Substitutions in a minibinder against a Thalassospira thioesterase-like protein

The surface that our binder covers on this thioesterase-like protein from Thalassospira is mostly helical, with a short stretch of strand from the beginning of the chain. All structures and outcomes here are model predictions, so experiments might tell a different story.

Here is the target: MLESYRGTVPKDWIDFNGHVNVGYYVVGFDLGSVAFLDAVGMGRTYPERRGFSTFALEMHITYDREIHLNDPFVIHTQILDCDHKRIHMYHELRHGTEGWLSATNEIITMHIDMKTRRSAAFPDDVQKTLDLIRDAHRDLPVPSGVGRKIGIRRAG

And here is the starting minibinder, 67 residues long: MSRSEREYLEAAKELKRVLSSPNSTVDDLKEALLKVKGFAGDLDEEELELLRERNPEVYEFVIEMRR

The two are predicted to dock like this:
């Protein structure tokens, strides 16, 4: 997996119970997604420069262990697959120095033409970069959390 | 002196390492991609053959980027 973002849990993420709000884990994962997209030529200026963006289609998030205010954290990212307009990614949020897993996010994003607001193929240069990374990441171990279904799991 | 002669081979090796290493960052990936793209169109036939010999996976990427 790639380290896609490293930071510290800010005060703004903390709810009235003194815990990181579940929605701000999504913000944390998005920081990793944005950094990865920037590396492949689809960063924050991409909509202005080329008229495209990406939208999230679905996410599956698990929460294993809380991070706290001022904890260092890291996002790790692996590309599971891509086609002509979609990217399938897997993210892990880990404690930045202790390394334990806090949360996971399996996500599909869609490439969007901002004028029409409809799905659109990646430009050729972006597609070739995504294909290279996808093919290399296929040789990495598939994270054990990929493809999990929501449900009550009962010990045998 | 032959810094420029070997610069593309070092950039290609770094990209391969970043793609296969569990400890690389997205910043490493971005830099490695930019370096490889920066020289892809400028390699002559001898340099392309040396790249193919030393780093075949990066060679295939460079060939695709030249199209």
């Amino acid at each position: 997996m790639l380290e896609s973002y490293r930071g510290t849990v800010p005060k703004d993420w903390i709810d009235f119970n003194g815990h990181v709000n579940v929605g701000y884990y999504v913000v944390g994962f998005d920081l990793g997604s944005v950094a990865f997209l920037d590396a492949v030529g689809m960063g924050r200026t991409y909509p202005e420069r080329r008229g495209f963006s990406t939208f999230a289609l679905e996410m599956h998030i698990t929460y294993d262990r809380e991070i706290h205010l001022n904890d260092p954290f890291v996002i790790h990212t692996q590309i599971l697959d891509c086609d002509h307009k979609r990217i399938h990614m897997y993210h892990e949020l880990r404690h930045g120095t202790e390394g334990w897993l806090s949360a996971t996010n399996e996500i599909i994003t869609m490439h969007i033409d901002m004028k029409t607001r409809r799905s659109a193929a990646f430009p050729d240069d972006v597609q070739k970069t995504l294909d290279l990374i996808r093919d290399a990441h296929r040789d990495l171990p598939v994270p054990s959390g990929v493809g999990r279904k929501i449900g009550i799991r009962r010990a045998g | 002196m032959s810094r420029s002669e070997r610069e593309y081979l070092e950039a290609a090796k770094e990209l391969k390492r970043v793609l296969s290493s569990p400890n690389s960052t997205v910043d490493d990936l971005k830099e490695a991609l930019l370096k490889v793209k920066g020289f892809a169109g400028d390699l002559d036939e001898e340099e392309l053959e040396l790249l193919r010999e030393r780093n075949p996976e990066v060679y295939e990427f460079v060939i695709e980027m030249r199209r």

At the outset, L19 in the binder's first helix lies against target L132, I133 and A136. From its second helix, V26, K30 and L33 reach target F36, A39 and T129, among others. Each round alters the parent sequence, meaning the best design so far, and is judged against it. Substitutions always refer to the binder.

1. Is the binder predicted to bind better with L19K? No, far worse. Leucine rests on target L132, I133 and A136, whereas the lysine variant cannot be placed reliably on the target. The likely reason is the cost of pushing a charge into a nonpolar patch.

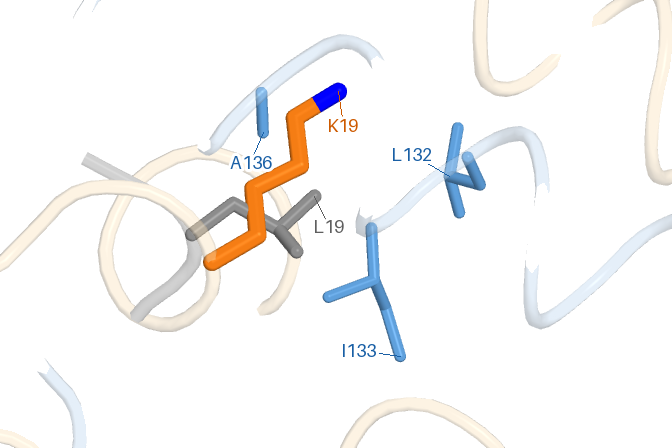
L19K, with the old side chain in gray, the new one in orange, and target L132, I133 and A136 in blue. Dashes in these pictures mark polar contacts in a single prediction; the text follows the consensus of the predictions, so the two can differ.

2. If L19Q and S20N were the only differences from the parent sequence, would predicted binding remain the same? Yes, about the same. Glutamine keeps contact with target I133 and hydrogen-bonds to its backbone, while the neighboring asparagine leans on target L140. Other contacts come and go, perhaps cancelling out, and neither substitution is kept.

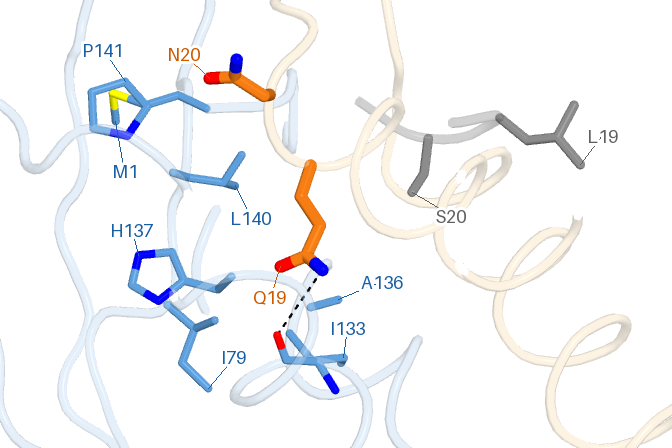
L19Q and S20N near target M1, I133, A136 and L140, with the old binder laid onto the new pose.

3. Does L33Y hurt predicted binding? Yes, severely. The leucine, in the second helix, sits against target T129, and with tyrosine no convincing bound arrangement emerges. The ring may simply be too large for the space.

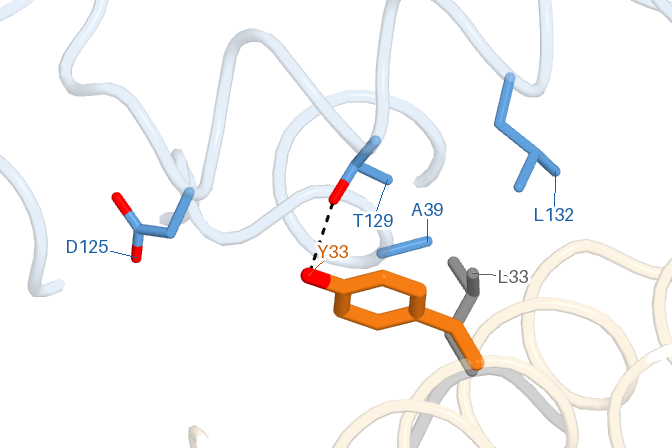
L33Y among target A39, D125, T129 and L132.

4. Might the K30L variant be expected to bind more poorly? No; it should bind better, and it becomes the parent sequence. The salt bridge to target D38 goes, but contact with target A39 stays, and binder L29 now meets target F36. An exposed salt bridge often contributes little, so a nonpolar neighbor for the alanine may be worth more.

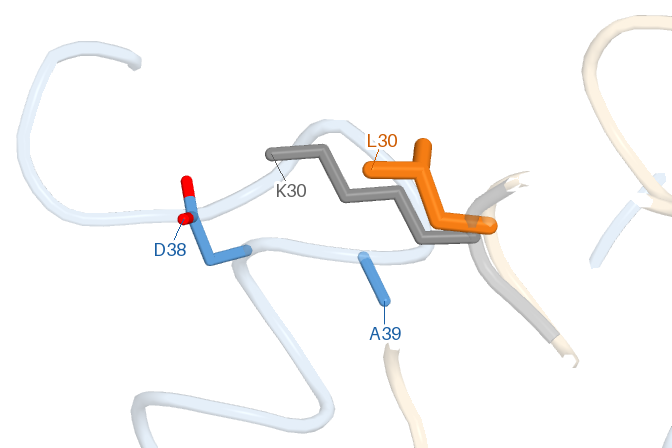
K30L beside target D38 and A39.

5. Does S24A improve the modelled binding? No, it is about the same, and serine stays. This loop position hydrogen-bonds to target E3 from backbone to backbone, which alanine does too.

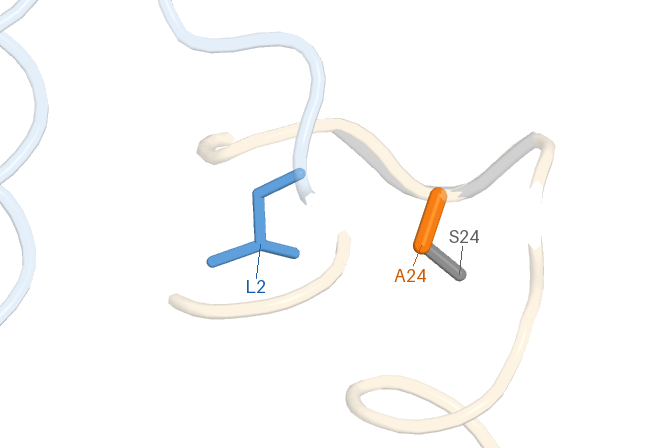
S24A beside target L2.

6. With L19A as the only difference, would computed binding hold steady? Yes, roughly, so the parent sequence stands. Leucine's packing against target L2, I133, A136 and H137 gives way to a backbone hydrogen bond with H137, and binder S20 gains one to the backbone of target A136. These bonds may compensate for the smaller side chain.

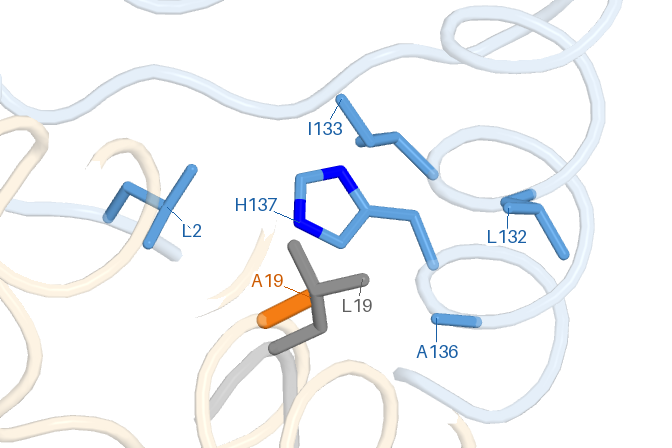
L19A facing target L2, L132, I133, A136 and H137.

7. Do S20M and V26Y together hurt predicted binding? Yes, they do. Methionine reaches target A136, D139 and L140, where serine only grazes L140. Tyrosine, at the start of the second helix, trades valine's contact with target F36 for one with A39 and a hydrogen bond to D38. Added contacts need not mean a better fit, though this round cannot tell us which substitution is responsible.

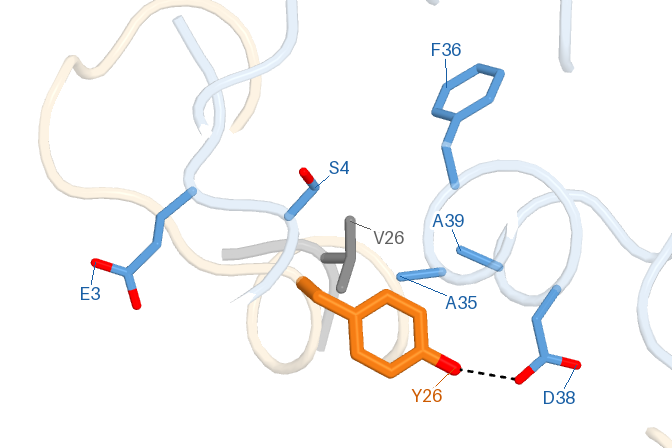
V26Y with target E3, S4, A35, F36, D38 and A39.

8. Should we expect poorer binding from K37R? No; binding should improve, and we carry the arginine forward. Lysine, in the second helix, scarcely reaches target D125 and T129, but arginine forms a salt bridge with D125, probably helped by its longer reach and broad charged tip. The gain comes despite the like charge of target R50 nearby, and binder E47 also pairs with target R49.

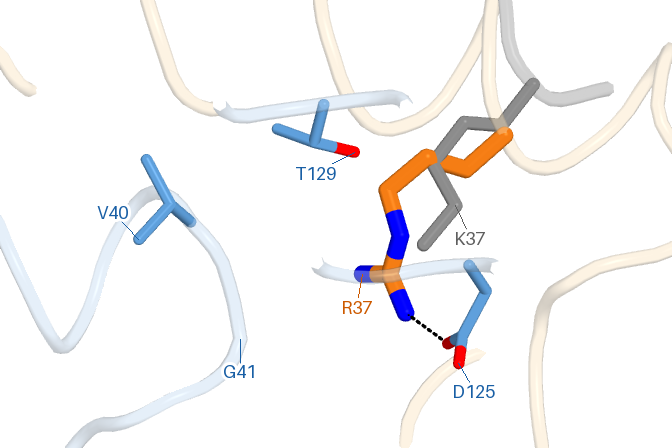
K37R near target V40, G41, D125 and T129.

9. Is binding predicted to be better with T25Y and V26Y? No, much worse. Loop position 25 touches target E3 either way, while tyrosine at 26 again leaves target F36 for A39. Binder L29 also loses target F36, and binder L33 loses target T129. The added bulk seems to disturb the seating of the second helix, though neither tyrosine is tested alone.

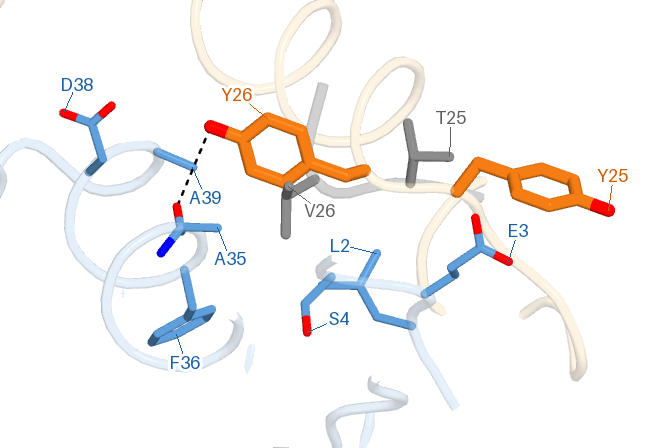
T25Y and V26Y near target E3, S4, A35, F36 and A39.

10. If only L19R and L33W were changed, would modelled binding remain the same? No, it would fall sharply. The parent's L19 contacts target I133, A136 and H137, and its L33 contacts target V40 and T129; the variant has no dependable placement. Charge at the first site, bulk at the second, or both could be to blame.

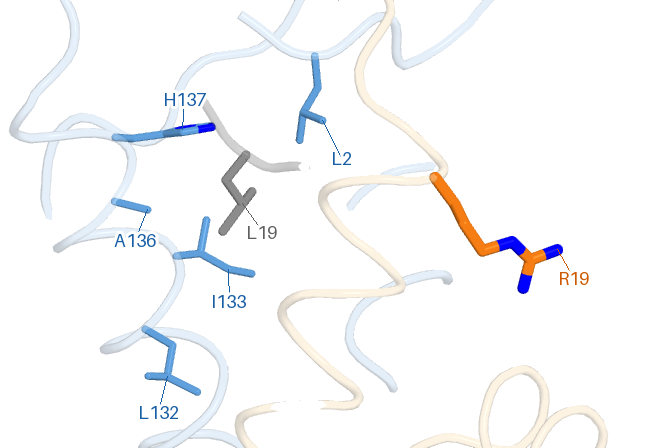
L19R near target I133, A136 and H137, with the variant laid onto the earlier design's pose.

11. Does A40S hurt computed binding? No, it is essentially unchanged, and the parent sequence stays. Alanine, in the second helix, has no lasting contact with the target, and serine merely brushes target K128.

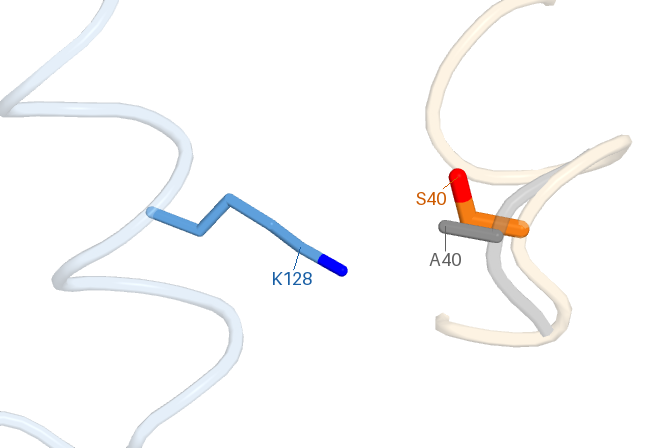
A40S beside target K128.

12. Might L19I be expected to weaken binding? Yes, poorer binding is expected. Both side chains touch target I133, A136 and H137, so the contacts do not explain it. Isoleucine branches closer to the backbone, which may suit this helical site less well.

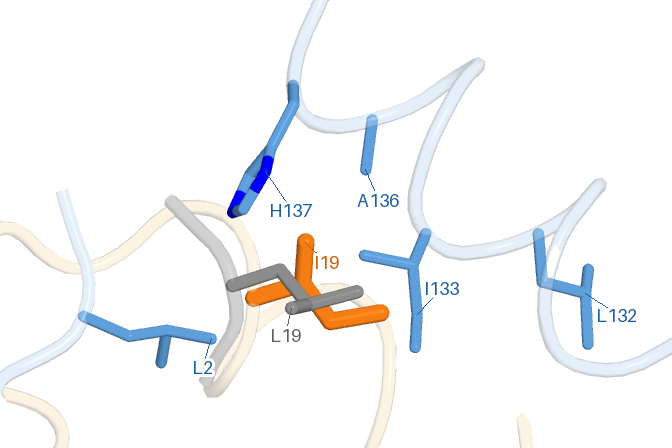
L19I facing target L2, L132, I133, A136 and H137.

13. Does the binder bind better with S20K and A40S? Yes, it is predicted to, and both enter the parent sequence. Lysine lies along target A136 and D139 and forms a salt bridge with D139, which binder K16 gives up. Serine at 40 again only skims target K128. Since A40S alone makes little difference, the lysine probably supplies the gain.

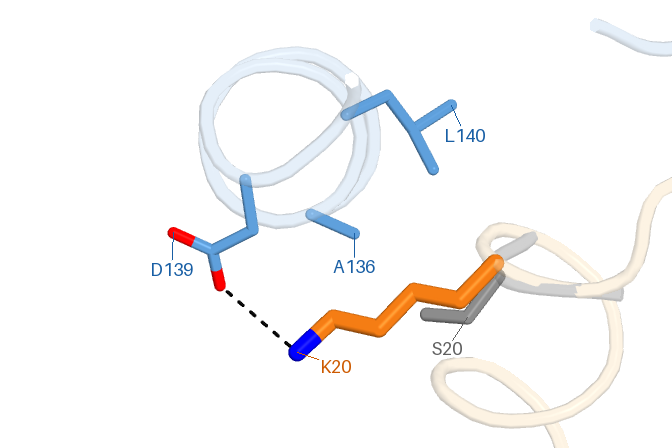
S20K with target A136, D139 and L140.

14. Would predicted binding stay the same if K20E and E46I were the only differences? No, it would decrease. Glutamate at 20 puts a negative charge next to target D139, although binder K16 resumes its bridge there. Isoleucine, in the third helix, still touches target R49 but cannot pair with its charge. Each substitution removes a salt bridge, so either could matter.

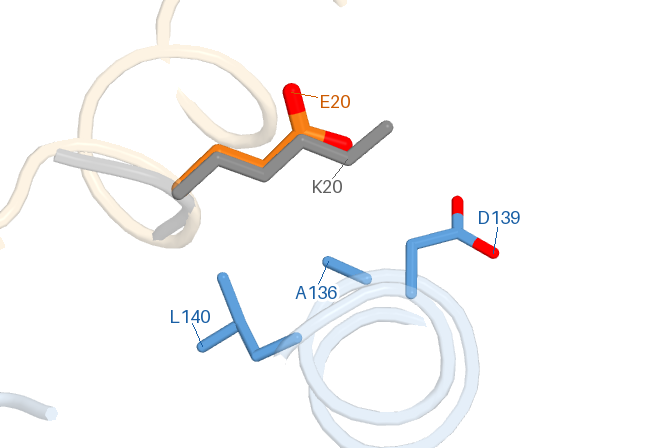
K20E with target A136, D139 and L140.

15. Does R37K hurt the modelled binding? Yes, it does. The salt bridge to target D125 dwindles to a glancing touch, and binder D42 loses its contact with that aspartate too. As in round 8, a positive charge alone appears insufficient without arginine's reach and shape.

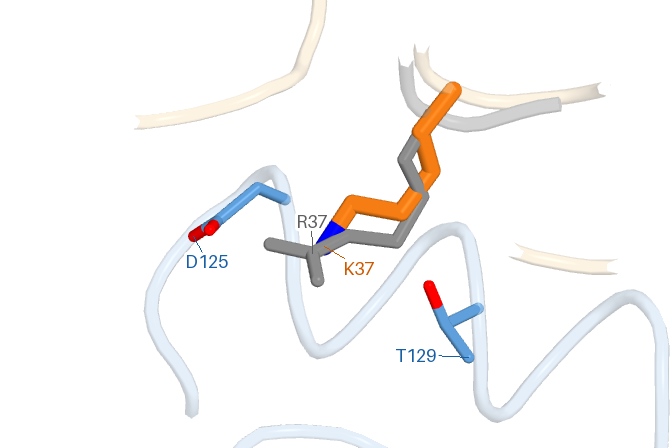
R37K beside target D125 and T129.

16. Might the D42K variant bind more poorly? Yes, far poorer binding is expected. From a binder loop, aspartate touches target D125 and forms a salt bridge with target K128, whereas lysine finds no stable partner. Reversing the charge plausibly turns attraction to K128 into repulsion.

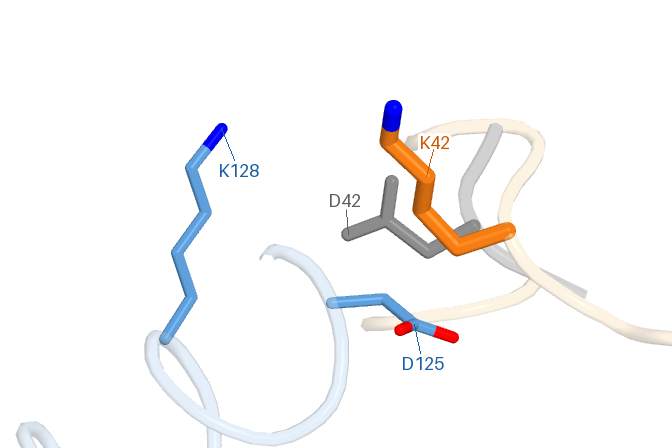
D42K beside target D125 and K128.

17. Is the binder computed to bind better with L33F? No, far worse. Phenylalanine keeps leucine's contacts with target V40 and T129 and adds G41, but binder V26 comes away from target F36. With tyrosine also faring badly here, ring bulk looks a likelier problem than tyrosine's hydroxyl.

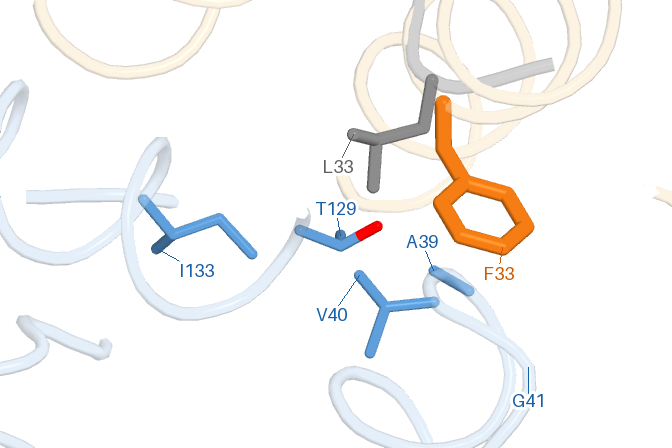
L33F among target A39, V40, G41, T129 and I133.

18. If L15M and L29I were the only changes, would predicted binding remain the same? No, it would drop steeply. Methionine, in the first helix, preserves the contact with target L132. Isoleucine, in the second, exchanges target F36, A39 and I133 for L2, and binder L19 loses target H137. The lost packing at 29 is a natural suspect, but the substitutions are not tested separately.

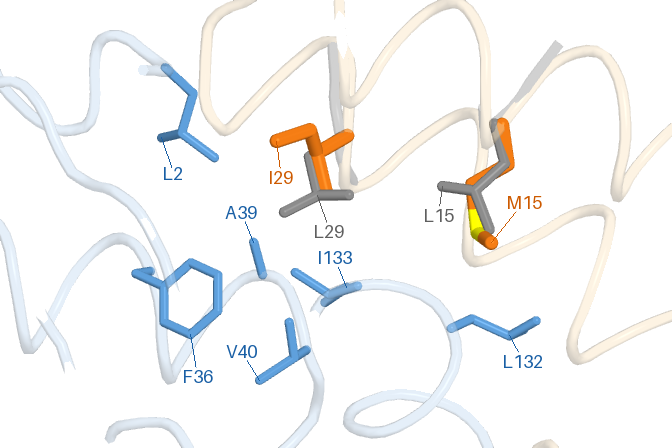
L15M and L29I near target L2, F36, A39, L132 and I133.

The best design overall comes from round 13. It carries S20K, K30L, K37R and A40S, and is predicted to bind far better than the starting design.

Its sequence is: MSRSEREYLEAAKELKRVLKSPNSTVDDLLEALLKVRGFSGDLDEEELELLRERNPEVYEFVIEMRR

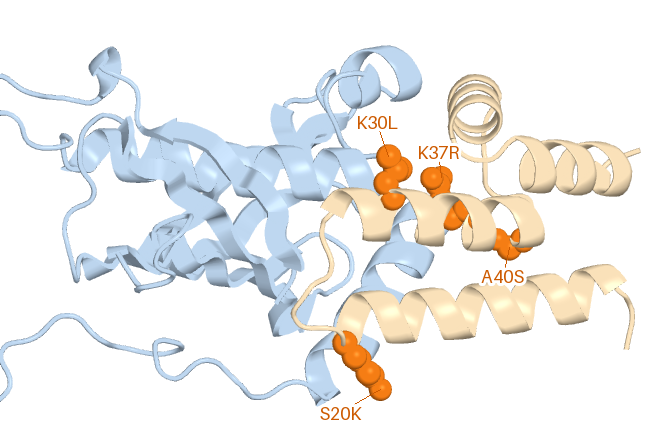
The whole final complex, with the target in pale blue, the binder in pale orange, and side chains that differ from the start as orange spheres.

So what does this target want from a binder? At the center, the predictions favor moderately sized aliphatic side chains along the second helix: binder V26, L29, L30 and L33, covering target A35, F36, A39, V40, T129 and I133. Beside them, the binder's backbone at 24 and 26 hydrogen-bonds to target E3. Leucine suits binder position 19, although alanine does about as well, as does glutamine when paired with S20N.

Around that center, the predictions favor complementary charges: binder K20 for target D139, binder R37 for target D125, and binder D42 for target K128, with less direct support for binder D44 and E46 against target R49. They disfavor aromatic rings at binder position 33, a positive charge or isoleucine at 19, and lysine at 37 or 42. Tyrosine at 26, isoleucine at 29 and glutamate at 20 also look unfavorable, though each is seen only alongside another substitution.